The starting design was an antibody Fv modelled against an amino acid-binding ACT domain protein from Vulcanisaeta. All structures and binding changes described here were computed, not observed in experiments.

Target sequence: MSTGANFLRMIEDMQRLFTKLYDLAMTIQGGVFIIHVAIPNEPGTLGRVLTTIEAATGLNLLLAYAYGWPGEAIGYALLVYPAGNSDEMGKKLVEASKSAGAIILGAYKIENKML

Starting design: VH: EVQLVESGGGLVQPGGSLRLSCAASGFNISLQTMNWVRQAPGKGLEWVGEILSIFADYTTHYAESVKGRFTISRDDSKNSLYLQMNSLKTEDTAVYYCARTQQFKDLDDEDEKDKNPWGQGTTVTVSS VL: DIVMTQTPLSLSVTPGQPASISCKSSQSLQNSGGNTYLNWVLQKPGQSPQRLIYEVSNRASGVPDRFSGSGSGTDFTLKISRVEAEDVGVYYCMQDLARLTFGQGTKLEIK

Folding the sequences together gives this model.
Amino acid sequence: MSTGANFLRMIEDMQRLFTKLYDLAMTIQGGVFIIHVAIPNEPGTLGRVLTTIEAATGLNLLLAYAYGWPGEAIGYALLVYPAGNSDEMGKKLVEASKSAGAIILGAYKIENKML
Amino acid sequence: EVQLVESGGGLVQPGGSLRLSCAASGFNISLQTMNWVRQAPGKGLEWVGEILSIFADYTTHYAESVKGRFTISRDDSKNSLYLQMNSLKTEDTAVYYCARTQQFKDLDDEDEKDKNPWGQGTTVTVSS
Amino acid sequence: DIVMTQTPLSLSVTPGQPASISCKSSQSLQNSGGNTYLNWVLQKPGQSPQRLIYEVSNRASGVPDRFSGSGSGTDFTLKISRVEAEDVGVYYCMQDLARLTFGQGTKLEIK
Repeated sequence: MSTGANFLRMIEDMQRLFTKLYDLAMTIQGGVFIIHVAIPNEPGTLGRVLTTIEAATGLNLLLAYAYGWPGEAIGYALLVYPAGNSDEMGKKLVEASKSAGAIILGAYKIENKML
Repeated sequence: EVQLVESGGGLVQPGGSLRLSCAASGFNISLQTMNWVRQAPGKGLEWVGEILSIFADYTTHYAESVKGRFTISRDDSKNSLYLQMNSLKTEDTAVYYCARTQQFKDLDDEDEKDKNPWGQGTTVTVSS
Repeated sequence: DIVMTQTPLSLSVTPGQPASISCKSSQSLQNSGGNTYLNWVLQKPGQSPQRLIYEVSNRASGVPDRFSGSGSGTDFTLKISRVEAEDVGVYYCMQDLARLTFGQGTKLEIK
């Protein structure tokens, strides 16, 4: 498989995930938690947030989309985790994010009632 | 405070058309599944149809008794839900309610699960 | 569609006495994540439906603690420990696991 074909497949996969959050949520037991955060736009900051969340919750990250502009003090991330059957775990997720220095812009759950 | 206010009911002859509205406040209808439910005089509650959230591309589903005649739509700028009823029959006579079924939760809104998901209803009478 | 069956369809109760309403679903209302999507609503005379119990046993805001819900899987019960005059109306079980469906309703009257 050529290098160009691998890259195009990667782009197609990414577009599918961003376009179909509902379809992603419907493949996951209980649905997903979605966390929108603002963090310092500095090396290592997102990594510390993610490590803190994993340590506090044990949840496996399904999607991370980080964005920001060069020269701006604040960067942003959209983080998606499996929800399971506990809204309490979602609150732990929010608490861990705050303790790691993230500002919560929004924290949400899309329920998958069928799984 | 969550509120749903239905309007547009009235008297119409068989074969006629009517458009119902549901104005929502206190939440964003785009993020939830919204339903139309009806209650014929002296009868129980009957699901009419739904429009899913923006996450499911606002997909609609209808009860078999109304499929092809009724169309659910929404206007996000007005936070409003609509039911277009065509080819009305006498058996469509009912009080029509809009109702929220929650699929999207704001984890920081502690009261959201306790809010009443029903509107006040609007009466449709189909008779000659 | 999930069929909801209520019994009894009519109930006449002396004030201060208990009441019990049964609801059965044609399939389990529990998802694989453990949530159970069974709700009770009350429609008082001349009013729209209002939520009474959600997820089997949780009382909605403002609902007196004389109302309790129980059950699992396909079998559910609403109990009123001491019926009061303000409790008259029609009680519906409903499920929101899938497309909304409702029981036939149980009319509660004071005798």

Numbering runs sequentially along each chain, and binder residues are marked VH or VL. CDR-H3 lay along a target strand, with VH Q103, K105 and L107 forming backbone hydrogen bonds to target E111, K109 and A107, respectively. Between them, VH F104 and D106 rested on target Y108. In CDR-H2, VH F55 and A56 met target Y22 on a helix, while VL N31, Y37, D96 and L97 gathered around K113 in a target loop. This design served as the first lead.

## Variant 1: VH Q103K

Modeling suggested that, with VH Q103K, the binder lost affinity for the target. The glutamine had paired with target E111 through its backbone, which lysine could in principle also do. The variant could not be placed reliably, so the cause remained unclear, and Q103 stayed.

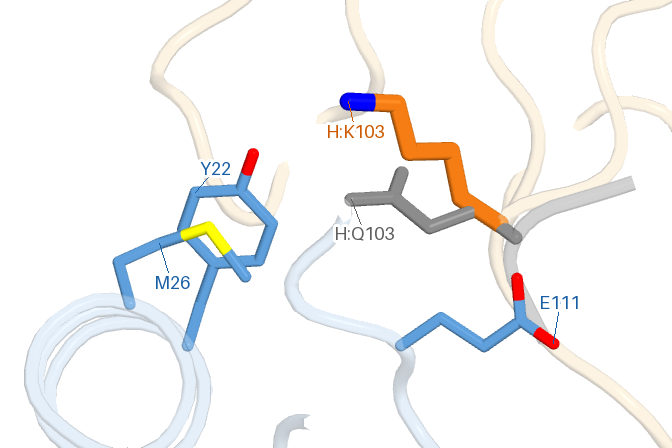
VH Q103K near target Y22, M26 and E111, with the old side chain in gray, the new one in orange and target residues in blue. The close-ups each come from a single predicted structure, whose polar contacts are dashed; the text counts only contacts that most of the models share.

## Variant 2: VH L107G

VH L107G was evaluated next and gave a looser predicted binder than the current lead. The leucine had nestled against target F33, G90, A107 and Y108. No dependable structure emerged, but glycine has no side chain and presumably left that largely nonpolar patch uncovered. The leucine was kept.

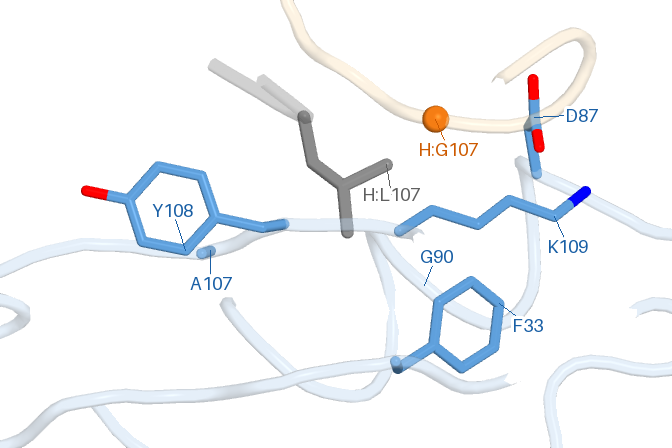
VH L107G, laid onto the lead's pose, among target F33, G90, A107 and Y108.

## Variant 3: VH D106M

Once the binder acquired VH D106M, the complex was predicted to be less stable. The aspartate had leaned on target Y108. Methionine often suits an aromatic neighbour, but its position here was uncertain and the contacts did not explain the loss. The mutation was dropped.

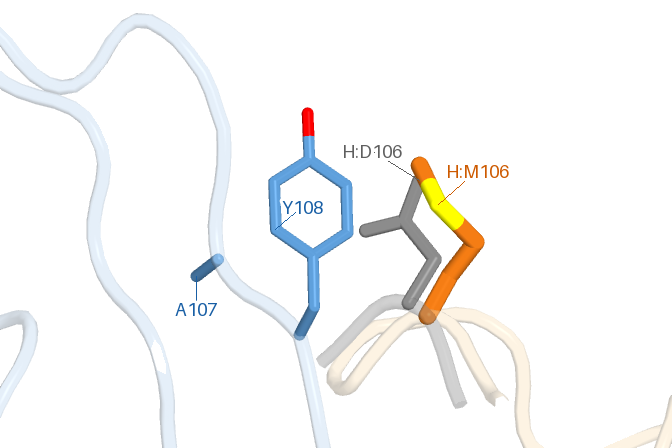
VH D106M beside target A107 and Y108.

## Variant 4: VH F104Y

For VH F104Y, the computed call was weakened binding relative to the current lead. The phenylalanine had sat against target Y108. Tyrosine adds only a hydroxyl, which may have lacked room or a hydrogen-bond partner, though the model was too uncertain to show this. The lead was unchanged.

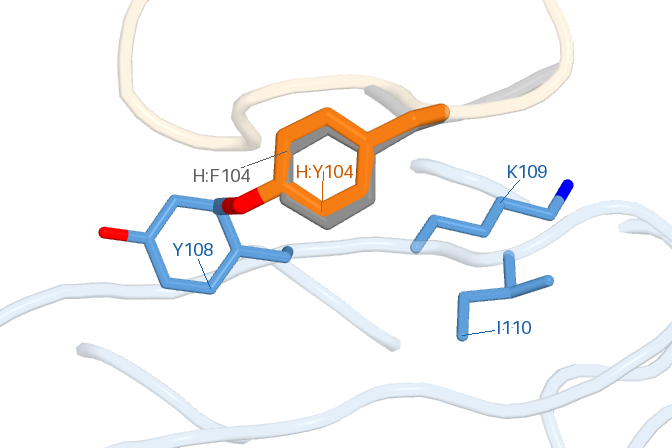
VH F104Y next to target Y108, K109 and I110.

## Variant 5: VH L52D

A look at VH L52D returned a prediction of reduced binding. This CDR-H2 leucine had only grazed target Y22, and the variant had no trustworthy placement. A charge may have been costly in a partly sheltered spot, or may have disturbed the loop. The leucine remained.

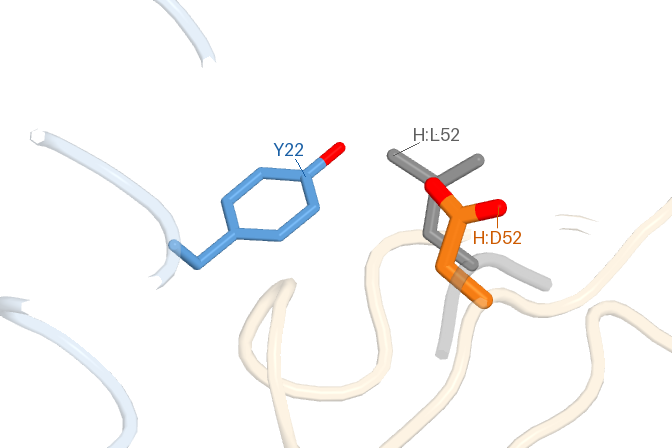
VH L52D beside target Y22.

## Variant 6: VH K105I

Modeling suggested that, with VH K105I, the binder gained affinity. The lysine had formed salt bridges with target D87 and E111, but also lay close to the positive target K109. Isoleucine gave up the bridges while keeping the backbone bond to K109 and the packing against K109 and E111. Relief of repulsion, together with a β-branched residue suited to strand pairing, may have outweighed the lost attractions.

Elsewhere, VH L107 gained contact with target K109, VL S32 let go of target L115, and VL E55 came near the like-charged target E111. This variant became the current lead.

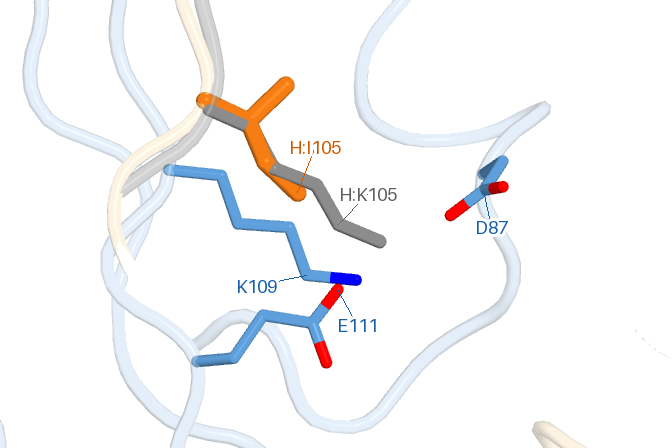
VH K105I among target D87, K109 and E111.

## Variant 7: VL S32Y and D96I

VL S32Y and D96I were evaluated together and gave a far looser predicted binder than the current lead. The CDR-L1 serine had touched target Q29, and the CDR-L3 aspartate had held target K113 through a salt bridge and a backbone hydrogen bond. Lost charge pairing or crowding by tyrosine could have been responsible, but neither mutation was tested alone and no reliable structure resulted. Both were discarded.

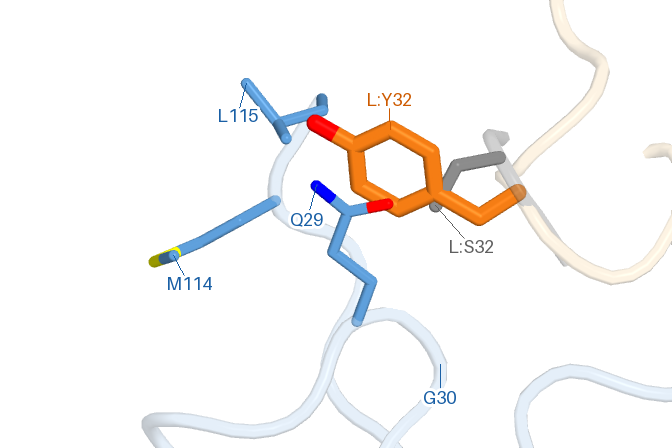
VL S32Y, laid onto the lead's pose, near target Q29, G30, M114 and L115.

## Variant 8: VL Y37E

With VL Y37E in the binder, the complex was expected to be much less stable. In the current lead, this CDR-L1 tyrosine hydrogen-bonded to target E111 and lay against target K113. The new geometry was unresolved, but glutamate removed the ring and probably faced E111 with a like charge instead of a hydrogen-bond donor. The tyrosine stayed.

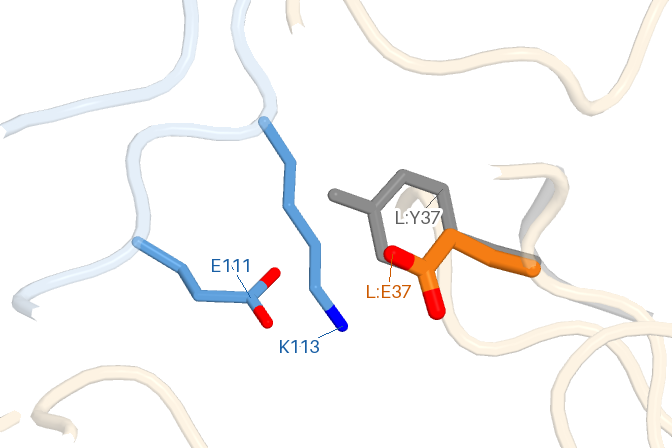
VL Y37E, laid onto the lead's pose, beside target E111 and K113.

## Variant 9: VH Q103L and I105K

For VH Q103L with I105K, the computed call was greatly weakened binding. The glutamine had touched target I110 and bonded to the backbone of target E111 through both its main chain and its side chain, and leucine cannot make the side-chain bond. Restoring lysine probably also revived the repulsion with target K109. The variant could not be positioned with confidence, and neither mutation was kept.

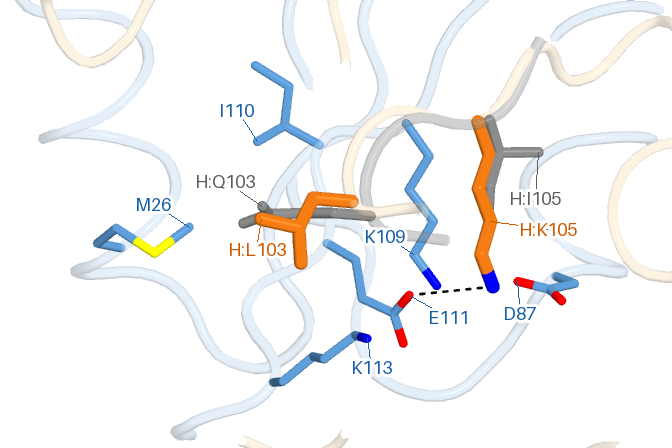
VH Q103L and I105K near target D87, K109, I110 and E111.

## Variant 10: VH D108L

A look at VH D108L returned a prediction of enhanced binding. The aspartate had scarcely reached target A107, whereas leucine settled against target V94 on a helix and G106 and A107 on the strand. A nonpolar side chain likely suited this surface better, extending the hydrophobic contact begun by VH L107. The mutation joined VH K105I in the current lead.

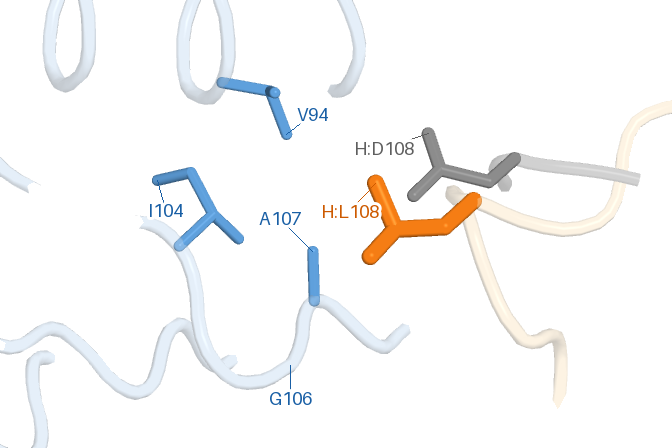
VH D108L near target V94, I104, G106 and A107, with the old binder laid onto the new pose.

## Variant 11: VH Q103L

Modeling suggested that, with VH Q103L alone, the binder lost affinity. Glutamine and leucine made the same backbone bond to target E111, so the contacts did not account for the difference. The polar amide may simply have suited the surroundings better, and it was retained.

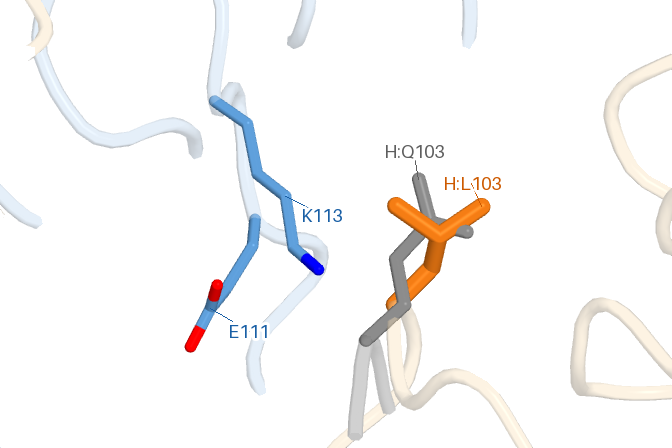
VH Q103L beside target E111 and K113.

## Variant 12: VH I29F and VL G33Q

VH I29F and VL G33Q were evaluated as a pair and gave a tighter predicted binder than the current lead. Neither residue at VH 29, in CDR-H1, made lasting contact with the target. In CDR-L1, glycine had only skimmed the target, while glutamine reached far enough to rest on target loop residues G30 and N85.

The wider interface also shifted. VH L31 met target Y108, VH L52 closed on target Y22, and VH F55 gained a backbone bond to Y22. Meanwhile, VH Q103 lost its backbone bond to target E111, and VL D96 its salt bridge to target K113. The glutamine's reach, an indirect effect of the phenylalanine, or both could explain the gain. Both mutations were carried forward.

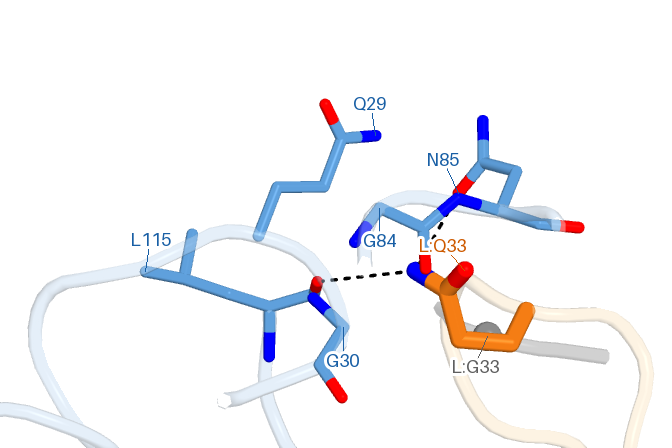
VL G33Q near target G30, G84 and N85, with the old binder laid onto the new pose.

## Variant 13: VH Q103I

Once the binder acquired VH Q103I, the complex was predicted to be less stable. The glutamine had been lying against target Y22, while isoleucine returned to backbone pairing with target E111. The VL D96 salt bridge also came back. However, VH L52 lost its packing on target Y22, VH F55 traded its backbone bond to Y22 for packing, and VH I105 drew away from target E111. As with lysine and leucine, the result suggested a preference for a neutral, polar side chain, and glutamine stayed.

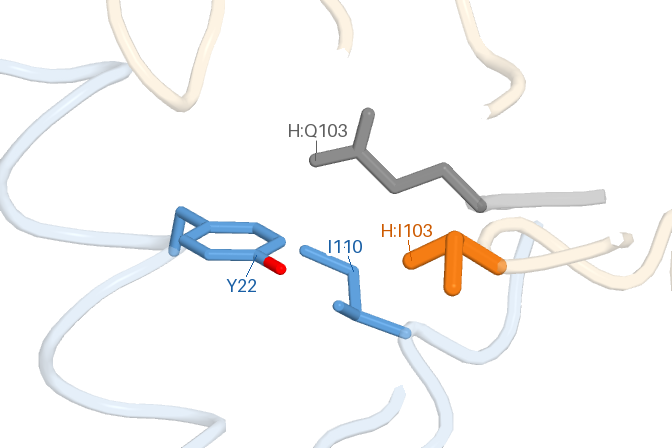
VH Q103I near target Y22 and I110.

## Variant 14: VL Y37I

For VL Y37I, the computed call was sharply weakened binding. Tyrosine had hydrogen-bonded to target E111 and pressed against both E111 and K113, whereas isoleucine made no consistent contact. Hydrogen bonds from VL S32 to target L115 and from VL N35 to target E111 also disappeared. Together with the glutamate result, this suggested that the site depended on tyrosine's ring and hydroxyl. The mutation was rejected.

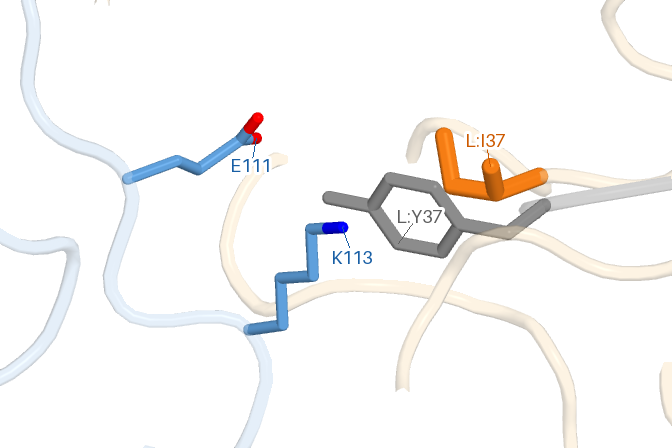
VL Y37I beside target E111 and K113.

## Variant 15: VH F55L and VL Q33G

A look at VH F55L with VL Q33G returned a prediction of greatly reduced binding. Phenylalanine had covered target F18 and L21 and formed a backbone bond with target Y22. Leucine touched F18 and Y22 but lost L21 and that bond, while glycine gave up the packing on target G30 and N85.

VH L31, VH L52 and VL N35 lost contacts too, and gains such as a salt bridge from VH K113 to target D87 apparently did not compensate. Both smaller residues may have fitted less snugly, but their effects could not be separated. The current lead stood.

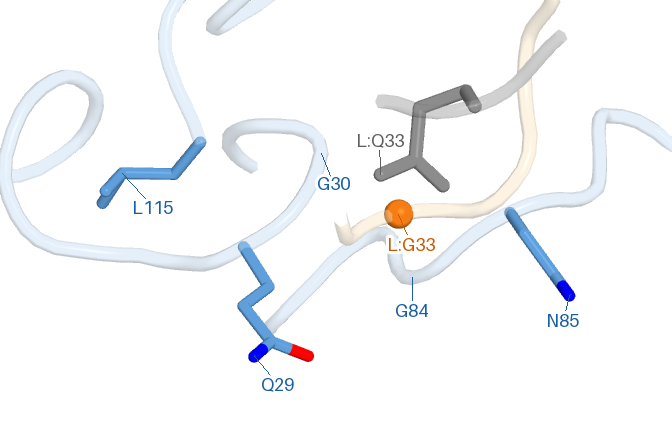
VL Q33G near target G30, G84, N85 and L115.

## Variant 16: VH L52I

Modeling suggested that, with VH L52I, the binder lost affinity. Leucine had rested on target Y22, which isoleucine only brushed. VH Q103 regained its backbone bond to target E111, but VL N35 lost its hydrogen bond to that residue. Since aspartate had also fared worse, leucine's shape probably mattered as well as its hydrophobicity. The leucine was kept.

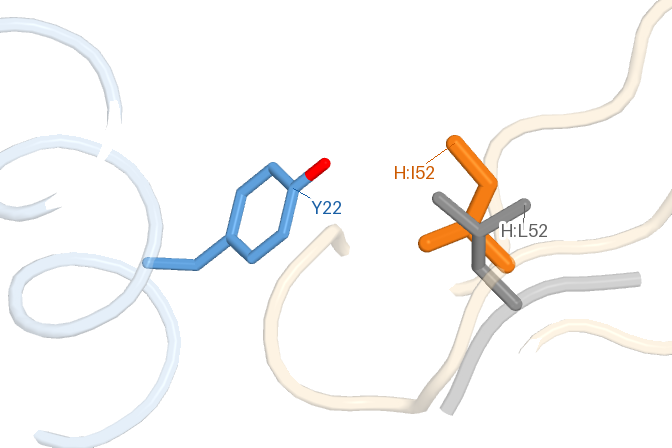
VH L52I beside target Y22.

## The resulting design and the target's preferences

The best design overall was variant 12, carrying VH I29F, K105I and D108L with VL G33Q. It was predicted to bind far better than the start, and its interface was modelled with moderate confidence.

Final design: VH: EVQLVESGGGLVQPGGSLRLSCAASGFNFSLQTMNWVRQAPGKGLEWVGEILSIFADYTTHYAESVKGRFTISRDDSKNSLYLQMNSLKTEDTAVYYCARTQQFIDLLDEDEKDKNPWGQGTTVTVSS VL: DIVMTQTPLSLSVTPGQPASISCKSSQSLQNSQGNTYLNWVLQKPGQSPQRLIYEVSNRASGVPDRFSGSGSGTDFTLKISRVEAEDVGVYYCMQDLARLTFGQGTKLEIK

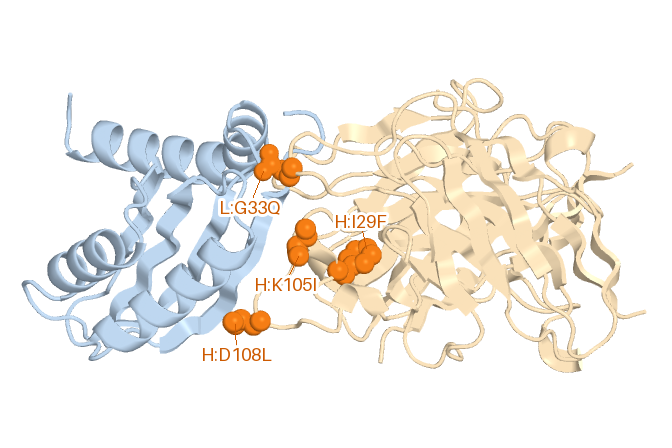
The whole final complex, with the target in pale blue, the binder in pale orange and side chains that differ from the start as orange spheres.

The predictions favored a CDR-H3 that paired its backbone with target A107 and K109 and covered the adjoining surface with nonpolar side chains. That meant isoleucine at VH 105, phenylalanine at VH 104 against target Y108 and I110, and leucines at VH 107 and 108 against target F33 and V94. Hydrophobicity did not help everywhere, since glutamine was preferred at VH 103 and aspartate at VH 106.

On the target helix bearing F18, L21 and Y22, the models favored VH L52 and F55. Around target E111 and K113, they strongly favored the aromatic hydrogen-bond donor VL Y37, accompanied by the polar VL N31, N35 and D96, with VL Q33 reaching nearby loops. Support for VH F29 and F55 and for VL S32, Q33 and D96 came only from paired mutations.

The predictions argued against lysine beside target K109, acidic residues at VH 52, VH 108 or VL 37, and removal of the VH L107 side chain. Even conservative changes, such as an added hydroxyl at VH 104 or a shifted branch at VH 52, were expected to cost affinity.